Substitutions in a nanobody designed against a bacterial nucleotidyltransferase

The target was a bacterial nucleotidyltransferase, or possibly one domain of it, with the sequence: MNNEIKIDIPHEKIAEFCKKNHIMKLSFFGSVLREDFGPDSDIDVLVDFIPGMGPGFFGLSHMELELSDIIGRKVDLRTPNELSRYFRDEVVSSARTEYAEG

The starting nanobody, numbered sequentially along its chain, was: QVQLVESGGGLVQAGGSLRLSCAASGFTISNYLVAWYRQAPGKEREWVAAINKSGSRTRYADSVKGRFTISRDNAKNTVYLQMNSLKPEDTAVYYCNVYDDNGVILTPLYWGQGTQVTVSA

All structures and effects on binding described here are a model's predictions, and none was measured.

The first step put histidine in place of Arg57 in the binder's CDR2, and the predicted verdict was much weaker binding. Arg57 had lain against the target's Glu101 and formed a salt bridge with it, whereas the variant could not be placed reliably on the target. Histidine is shorter and mostly uncharged at neutral pH, so it probably could not maintain that pairing. The starting design remained the baseline.

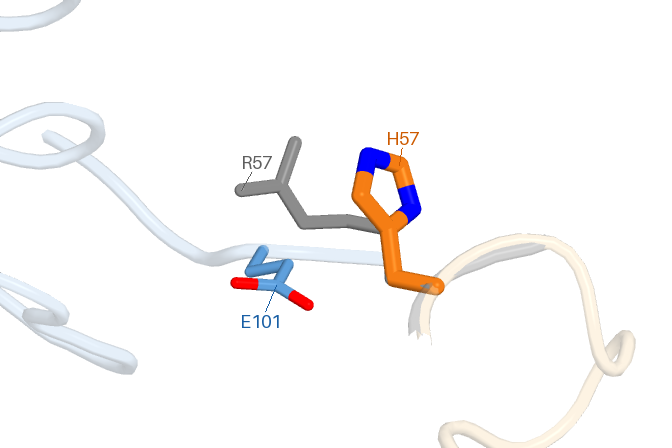
Histidine (new side chain, orange) in place of Arg57 (old, gray), overlaid on the earlier design's pose, with the target's Glu101 (blue). In every panel, a dashed line is a polar contact in that particular model; the text goes by what most predictions agree on, which may be fewer bonds.

With valine in place of Ile105 in CDR3, predicted binding came out weaker than for the baseline. Ile105 had rested on the target's Pro80, and the variant had no dependable pose. Valine keeps the branched, nonpolar character but is one carbon shorter, suggesting that reach mattered here. Isoleucine was retained.

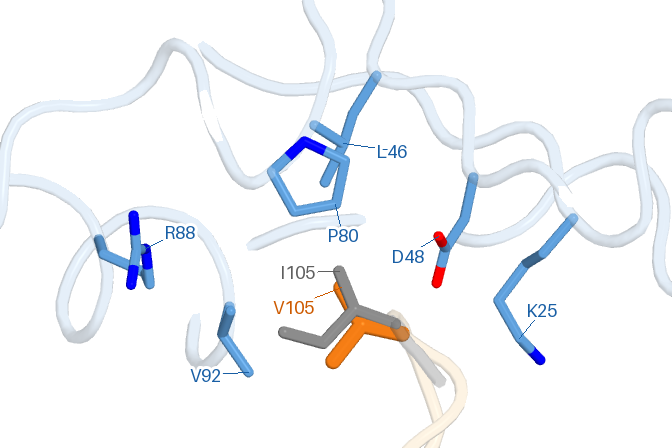
Valine in place of Ile105, with the target's Asp48, Pro80 and Val92.

Carrying phenylalanine in place of Val104, also in CDR3, the binder was expected to bind worse than the baseline. Val104 had fitted against the target's Val92 and Ala95, but the variant's position was uncertain. An aromatic ring may have been too bulky for a spot that suited a compact side chain, and valine stayed.

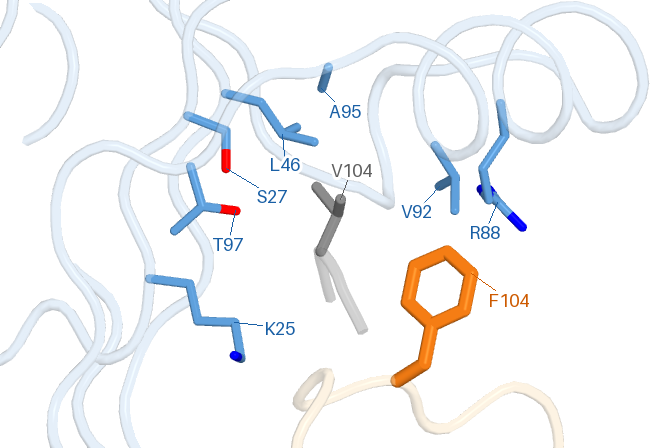
Phenylalanine in place of Val104, overlaid on the earlier pose, with the target's Val92, Ala95 and Thr97.

Modelled binding with leucine in place of Asn52 in CDR2 improved. Asparagine had only grazed the target's Glu101 and Gly102, whereas leucine packed against both and reached Met24. A nonpolar side chain of similar size plausibly made better company for that methionine. In CDR3, Asp101 exchanged a backbone hydrogen bond to the target's Lys25 for a salt bridge, and the backbone of Gly103 bonded to the target's Thr97. Although the binder's Leu33 lost contact with Met24 and its Arg57 no longer packed on Glu101, this variant became the baseline.

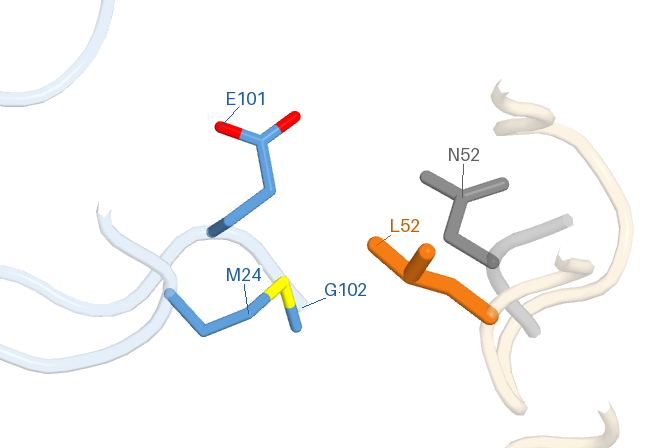
Leucine in place of Asn52, with the target's Met24, Glu101 and Gly102.

For asparagine in place of Ala50 in CDR2, the computed verdict was essentially unchanged binding. Alanine had made no consistent contact, and asparagine only brushed the target's Ile50 and Pro51. The amide apparently found no partner to bond with, and the substitution was not carried forward.

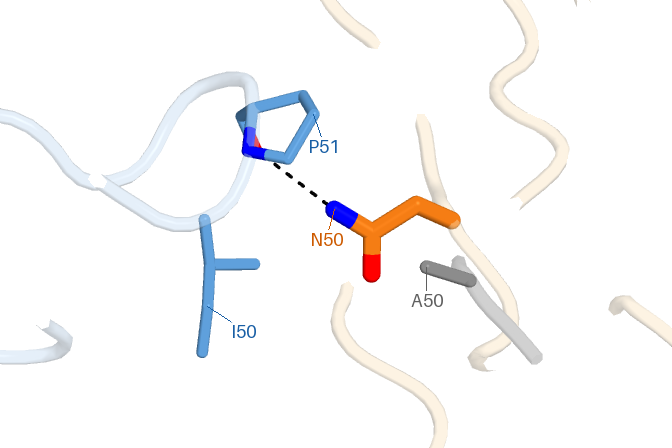
Asparagine in place of Ala50, with the target's Ile50 and Pro51.

With isoleucine in place of Leu106 in CDR3, predicted binding came out far weaker than for the baseline. Leu106 had packed against the target's Met24 while its backbone hydrogen-bonded to the target's Asp48. The variant gave no trustworthy pose. Isoleucine branches closer to the backbone, which may have disturbed both the packing and the hydrogen bond. Leucine was kept.

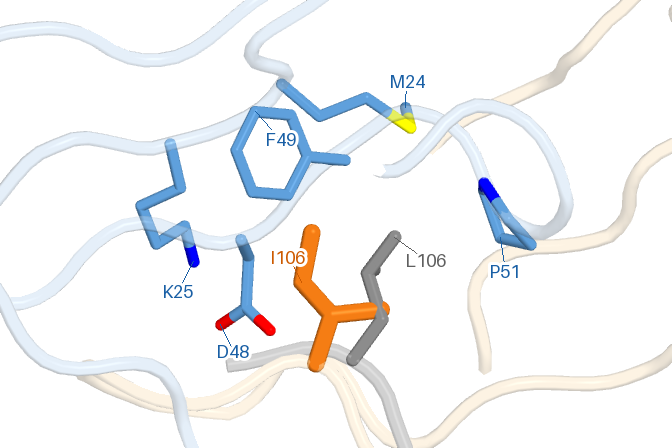
Isoleucine in place of Leu106, with the target's Met24, Asp48 and Pro51.

Carrying histidine in place of Gly103 in CDR3, the binder was predicted to bind much worse than the baseline. Glycine had made a backbone hydrogen bond to the target's Thr97, and no convincing pose emerged with histidine. Glycine takes little room and permits backbone angles that other residues disfavor, and the loop may have needed either property. The baseline stood.

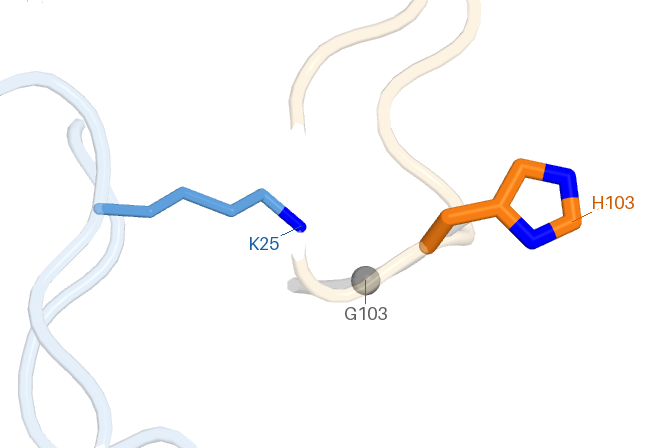
Histidine in place of Gly103, with the target's Lys25.

Computed binding with tryptophan in place of Arg59 in CDR2 improved. Arginine had touched the target's Ile50 and formed a salt bridge with Glu101. Tryptophan gave up the charge pairing but spread across the target's Met24, Ile50, Met53 and Glu101. Covering this largely nonpolar patch with a broad ring was probably worth more than the salt bridge, especially as the binder's Arg57 still paired with Glu101. The design with Leu52 and Trp59 became the baseline.

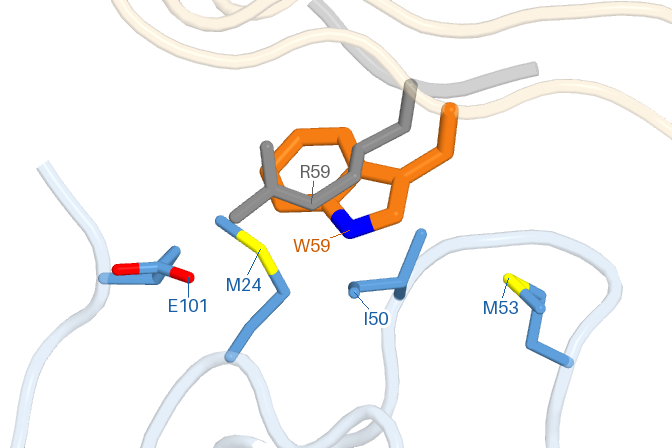
Tryptophan in place of Arg59, with the target's Met24, Ile50, Met53 and Glu101.

The next step put histidine in place of Ile105, and the predicted verdict was much poorer binding. In this baseline isoleucine lay against the target's Asp48, Pro80 and Val92, of which histidine missed Val92. The binder's Trp59 gained packing and a hydrogen bond with the target's His22, but the Lys25 salt bridge gave way to a backbone bond and the Thr97 bond disappeared. Together with the valine result, this suggested a need for both nonpolar character and sufficient length. Isoleucine stayed.

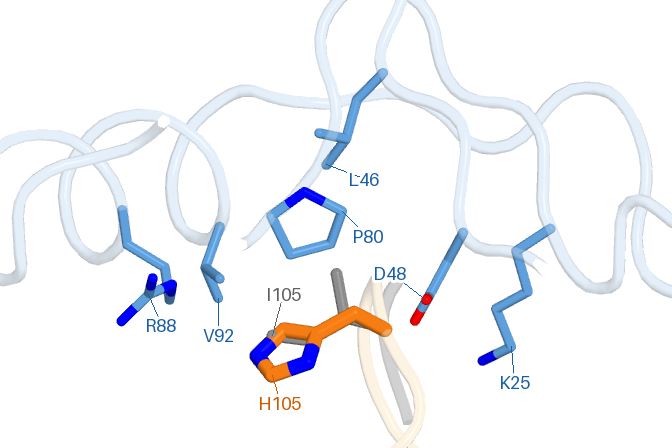
Histidine in place of Ile105, with the target's Asp48, Pro80 and Val92.

With glutamate in place of Leu106, modelled binding came out far below the baseline. Leucine's contacts with the target's Met24 and Asp48 could not be traced in the variant, whose pose was unreliable. A carboxylate would be a poor partner for methionine and could repel the aspartate, although the isoleucine result indicated that shape also mattered. The substitution was discarded.

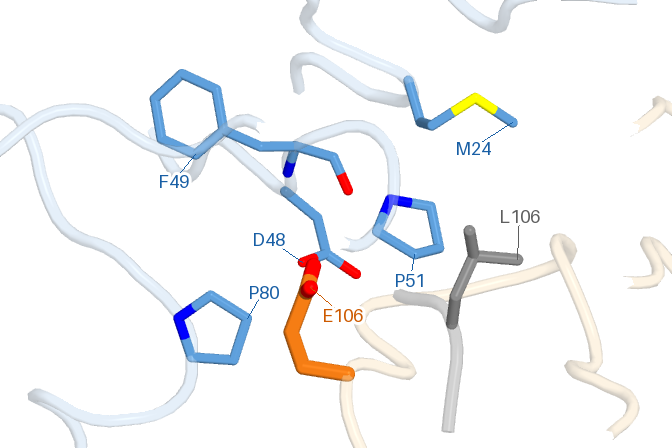
Glutamate in place of Leu106, overlaid on the earlier pose, with the target's Met24, Asp48 and Pro51.

Carrying glutamate in place of Leu52, the binder was expected to bind far worse than the baseline. Leucine's packing on the target's Met24, Glu101 and Gly102 shrank to a faint contact with Gly102. CDR3 also reverted to backbone bonds with the target's Lys25, losing the salt bridge and the Thr97 bond. Like the original asparagine, glutamate offered little nonpolar surface, and its charge was probably repelled by the target's Glu101. Leu52 was retained.

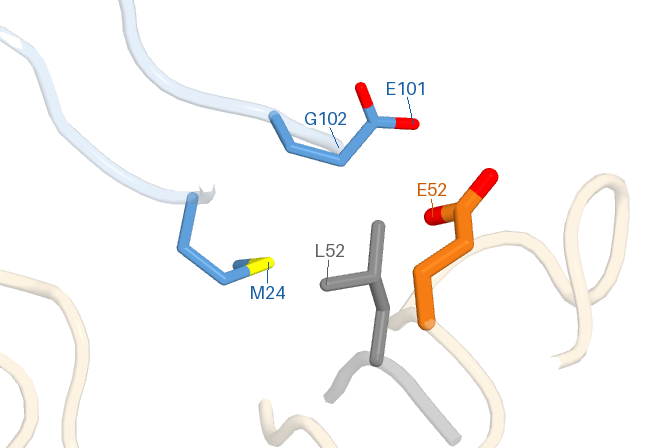
Glutamate in place of Leu52, with the target's Met24, Glu101 and Gly102.

Predicted binding with methionine in place of Val104 worsened sharply. Methionine kept valine's contacts with the target's Val92 and Ala95 and added Thr97, but the binder shifted, losing the Lys25 salt bridge and the backbone bond from its Gly103 to Thr97. As with phenylalanine, a larger side chain seemed to fit poorly, and the extra contact did not compensate. Valine remained.

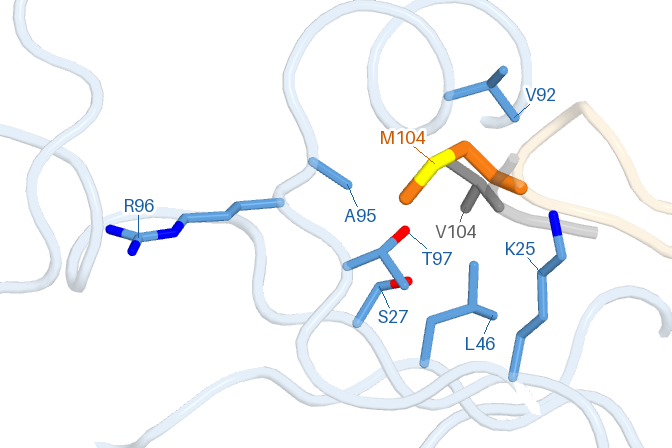
Methionine in place of Val104, with the target's Val92, Ala95 and Thr97.

For tyrosine in place of Gly103, the computed verdict was much weaker binding. The backbone at this position bonded to the target's Lys25 instead of Thr97. The binder's Asp101 lost its salt bridge to Lys25, and packing on the target's Asp48 passed from Ile105 to Leu106. Both ring-bearing replacements thus appeared to upset the loop, and glycine was kept.

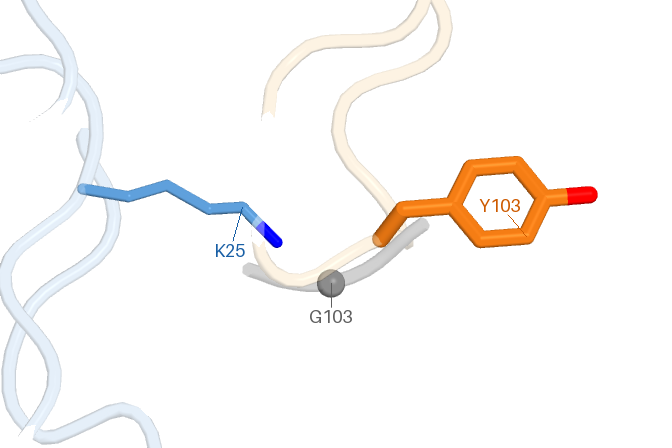
Tyrosine in place of Gly103, with the target's Lys25.

With asparagine in place of Ala50, now tested alongside Trp59, predicted binding came out stronger than for the baseline. Where alanine had made no lasting contact, asparagine hydrogen-bonded to the backbone of the target's Pro51. The binder's Leu106 also gained contact with Pro51, while Leu52 lost its contact with the target's Gly102. The same substitution had been neutral alongside Arg59, so tryptophan may have helped position the amide for bonding. The design with Asn50, Leu52 and Trp59 became the baseline.

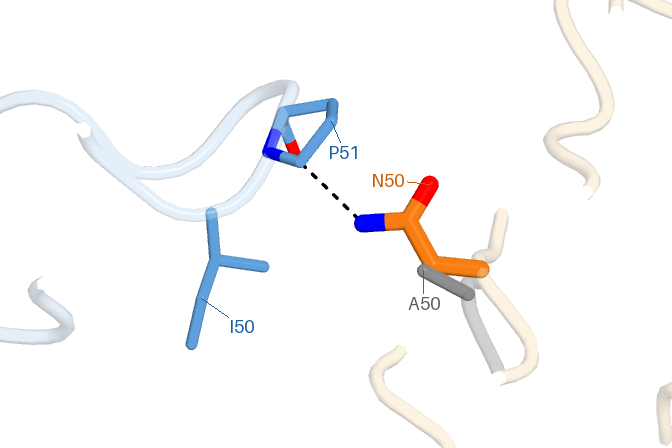
Asparagine in place of Ala50, with the target's Ile50 and Pro51.

Carrying isoleucine in place of Leu106 on this new background, the binder was predicted to bind much worse than the baseline. Leucine now lay against the target's Met24 and Pro51 and still bonded through its backbone to Asp48. Isoleucine again left the pose unresolved, reinforcing the inference that leucine's particular shape mattered. The baseline was unchanged.

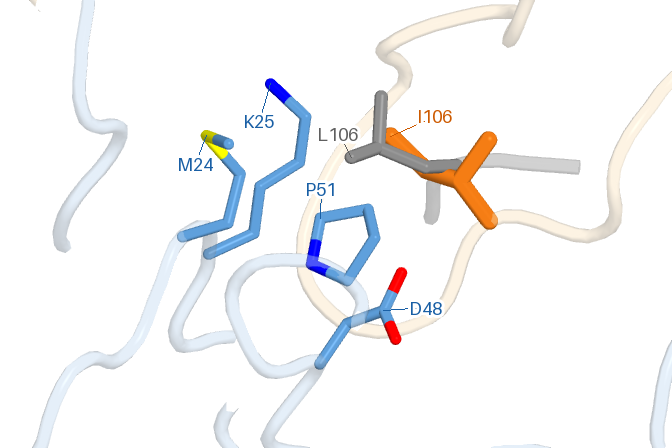
Isoleucine in place of Leu106, overlaid on the earlier pose, with the target's Met24, Asp48 and Pro51.

Modelled binding with proline in place of Tyr99 in CDR3 fell steeply. Tyrosine had rested on the target's Pro51, and proline touched both Pro51 and Met24. The binder moved, however, and despite some new packing it lost the salt bridges to the target's Glu101 and Lys25. Removing the aromatic ring while constraining the backbone may have altered how the loop was presented. Tyrosine was retained.

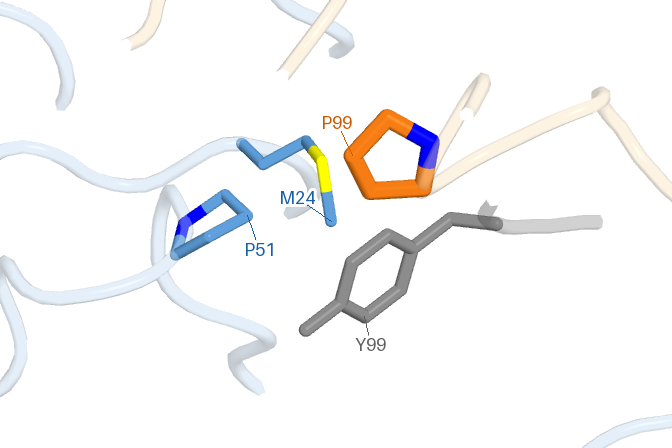
Proline in place of Tyr99, with the target's Met24 and Pro51.

With arginine in place of Tyr99, the predicted verdict was much poorer binding. Arginine preserved the contact with the target's Pro51, and the binder's Asn50 and Arg57 gained packing, so the contacts did not explain the decline. A flexible, charged chain may have been a poorer partner for proline than a flat ring. The substitution was not kept.

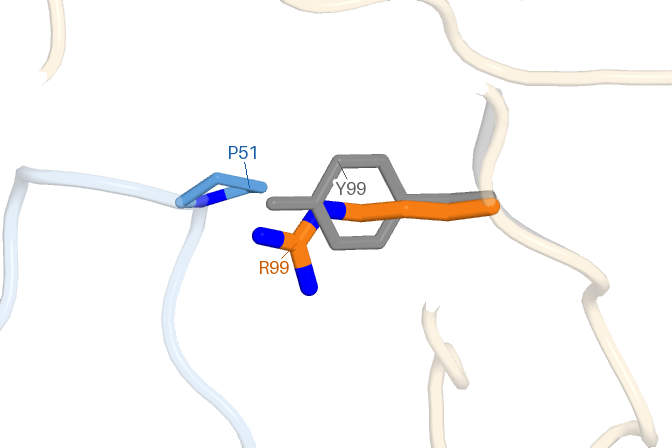
Arginine in place of Tyr99, with the target's Pro51.

With phenylalanine in place of Tyr99, computed binding came out weaker than for the baseline. Both rings lay against the target's Pro51, and the contacts offered no reason for the difference. The smaller penalty than with proline or arginine suggested that the ring supplied part of tyrosine's value and the hydroxyl the rest. Tyrosine stayed.

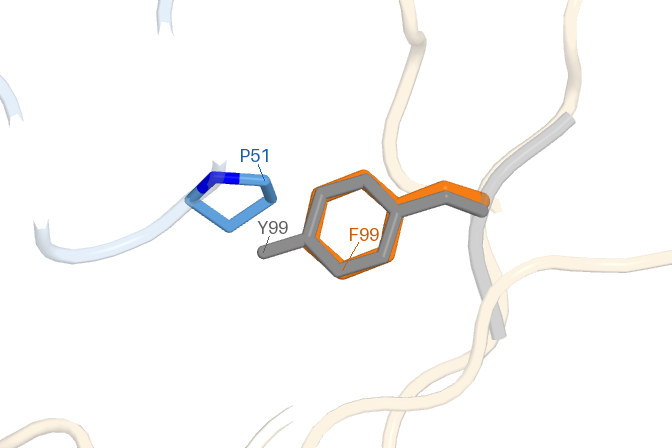
Phenylalanine in place of Tyr99, with the target's Pro51.

Carrying asparagine in place of Leu33 in CDR1, the binder was expected to bind far worse than the baseline. Leucine had packed against the target's Pro51, whereas asparagine made no persistent contact. The binder's Asn50 gained packing on the target's Ile50, and packing on the target's Asp48 moved from Ile105 to Leu106. Losing nonpolar cover over Pro51 was the likely cost, and leucine was kept.

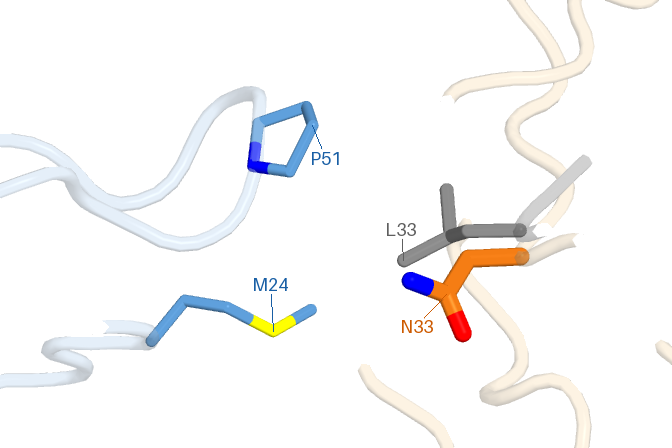
Asparagine in place of Leu33, with the target's Met24 and Pro51.

The best design overall carried Asn50, Leu52 and Trp59. It was predicted to bind far better than the starting nanobody, with moderate confidence in the modelled interface. Its sequence was: QVQLVESGGGLVQAGGSLRLSCAASGFTISNYLVAWYRQAPGKEREWVANILKSGSRTWYADSVKGRFTISRDNAKNTVYLQMNSLKPEDTAVYYCNVYDDNGVILTPLYWGQGTQVTVSA

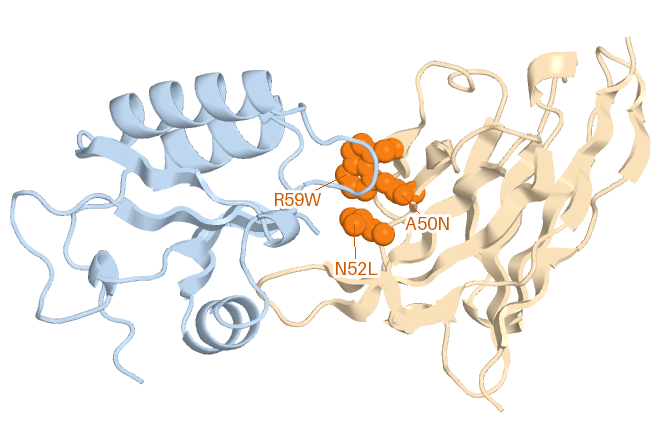
The final complex, with the target in pale blue, the binder in pale orange and the side chains that differ from the start as orange spheres.

Taken together, the predictions favored close, largely nonpolar cover of the target's Met24 and its loop from Ile50 to Met53. On the binder, this meant leucine at 33, 52 and 106, tyrosine at 99 and tryptophan at 59, alongside the framework residue Trp47, which was never varied. Asparagine at 50 added a hydrogen bond to the target's Pro51 backbone, but helped only once Trp59 was present. Against the target's Pro80, Val92 and Ala95, the preferred side chains were a compact valine at binder position 104 and isoleucine at 105.

The favored polar contacts were salt bridges from the binder's Arg57 to the target's Glu101 and from the binder's Asp101 to the target's Lys25, with backbone bonds from Gly103 to the target's Thr97 and from Leu106 to the target's Asp48. The predictions argued against histidine at binder position 57, rings at 103, larger side chains at 104, acidic residues at 52 or 106, and polar replacements at 33 or 105. Even conservative substitutions at 99, 105 and 106 weakened predicted binding, suggesting that this target called for a precise fit from CDR3.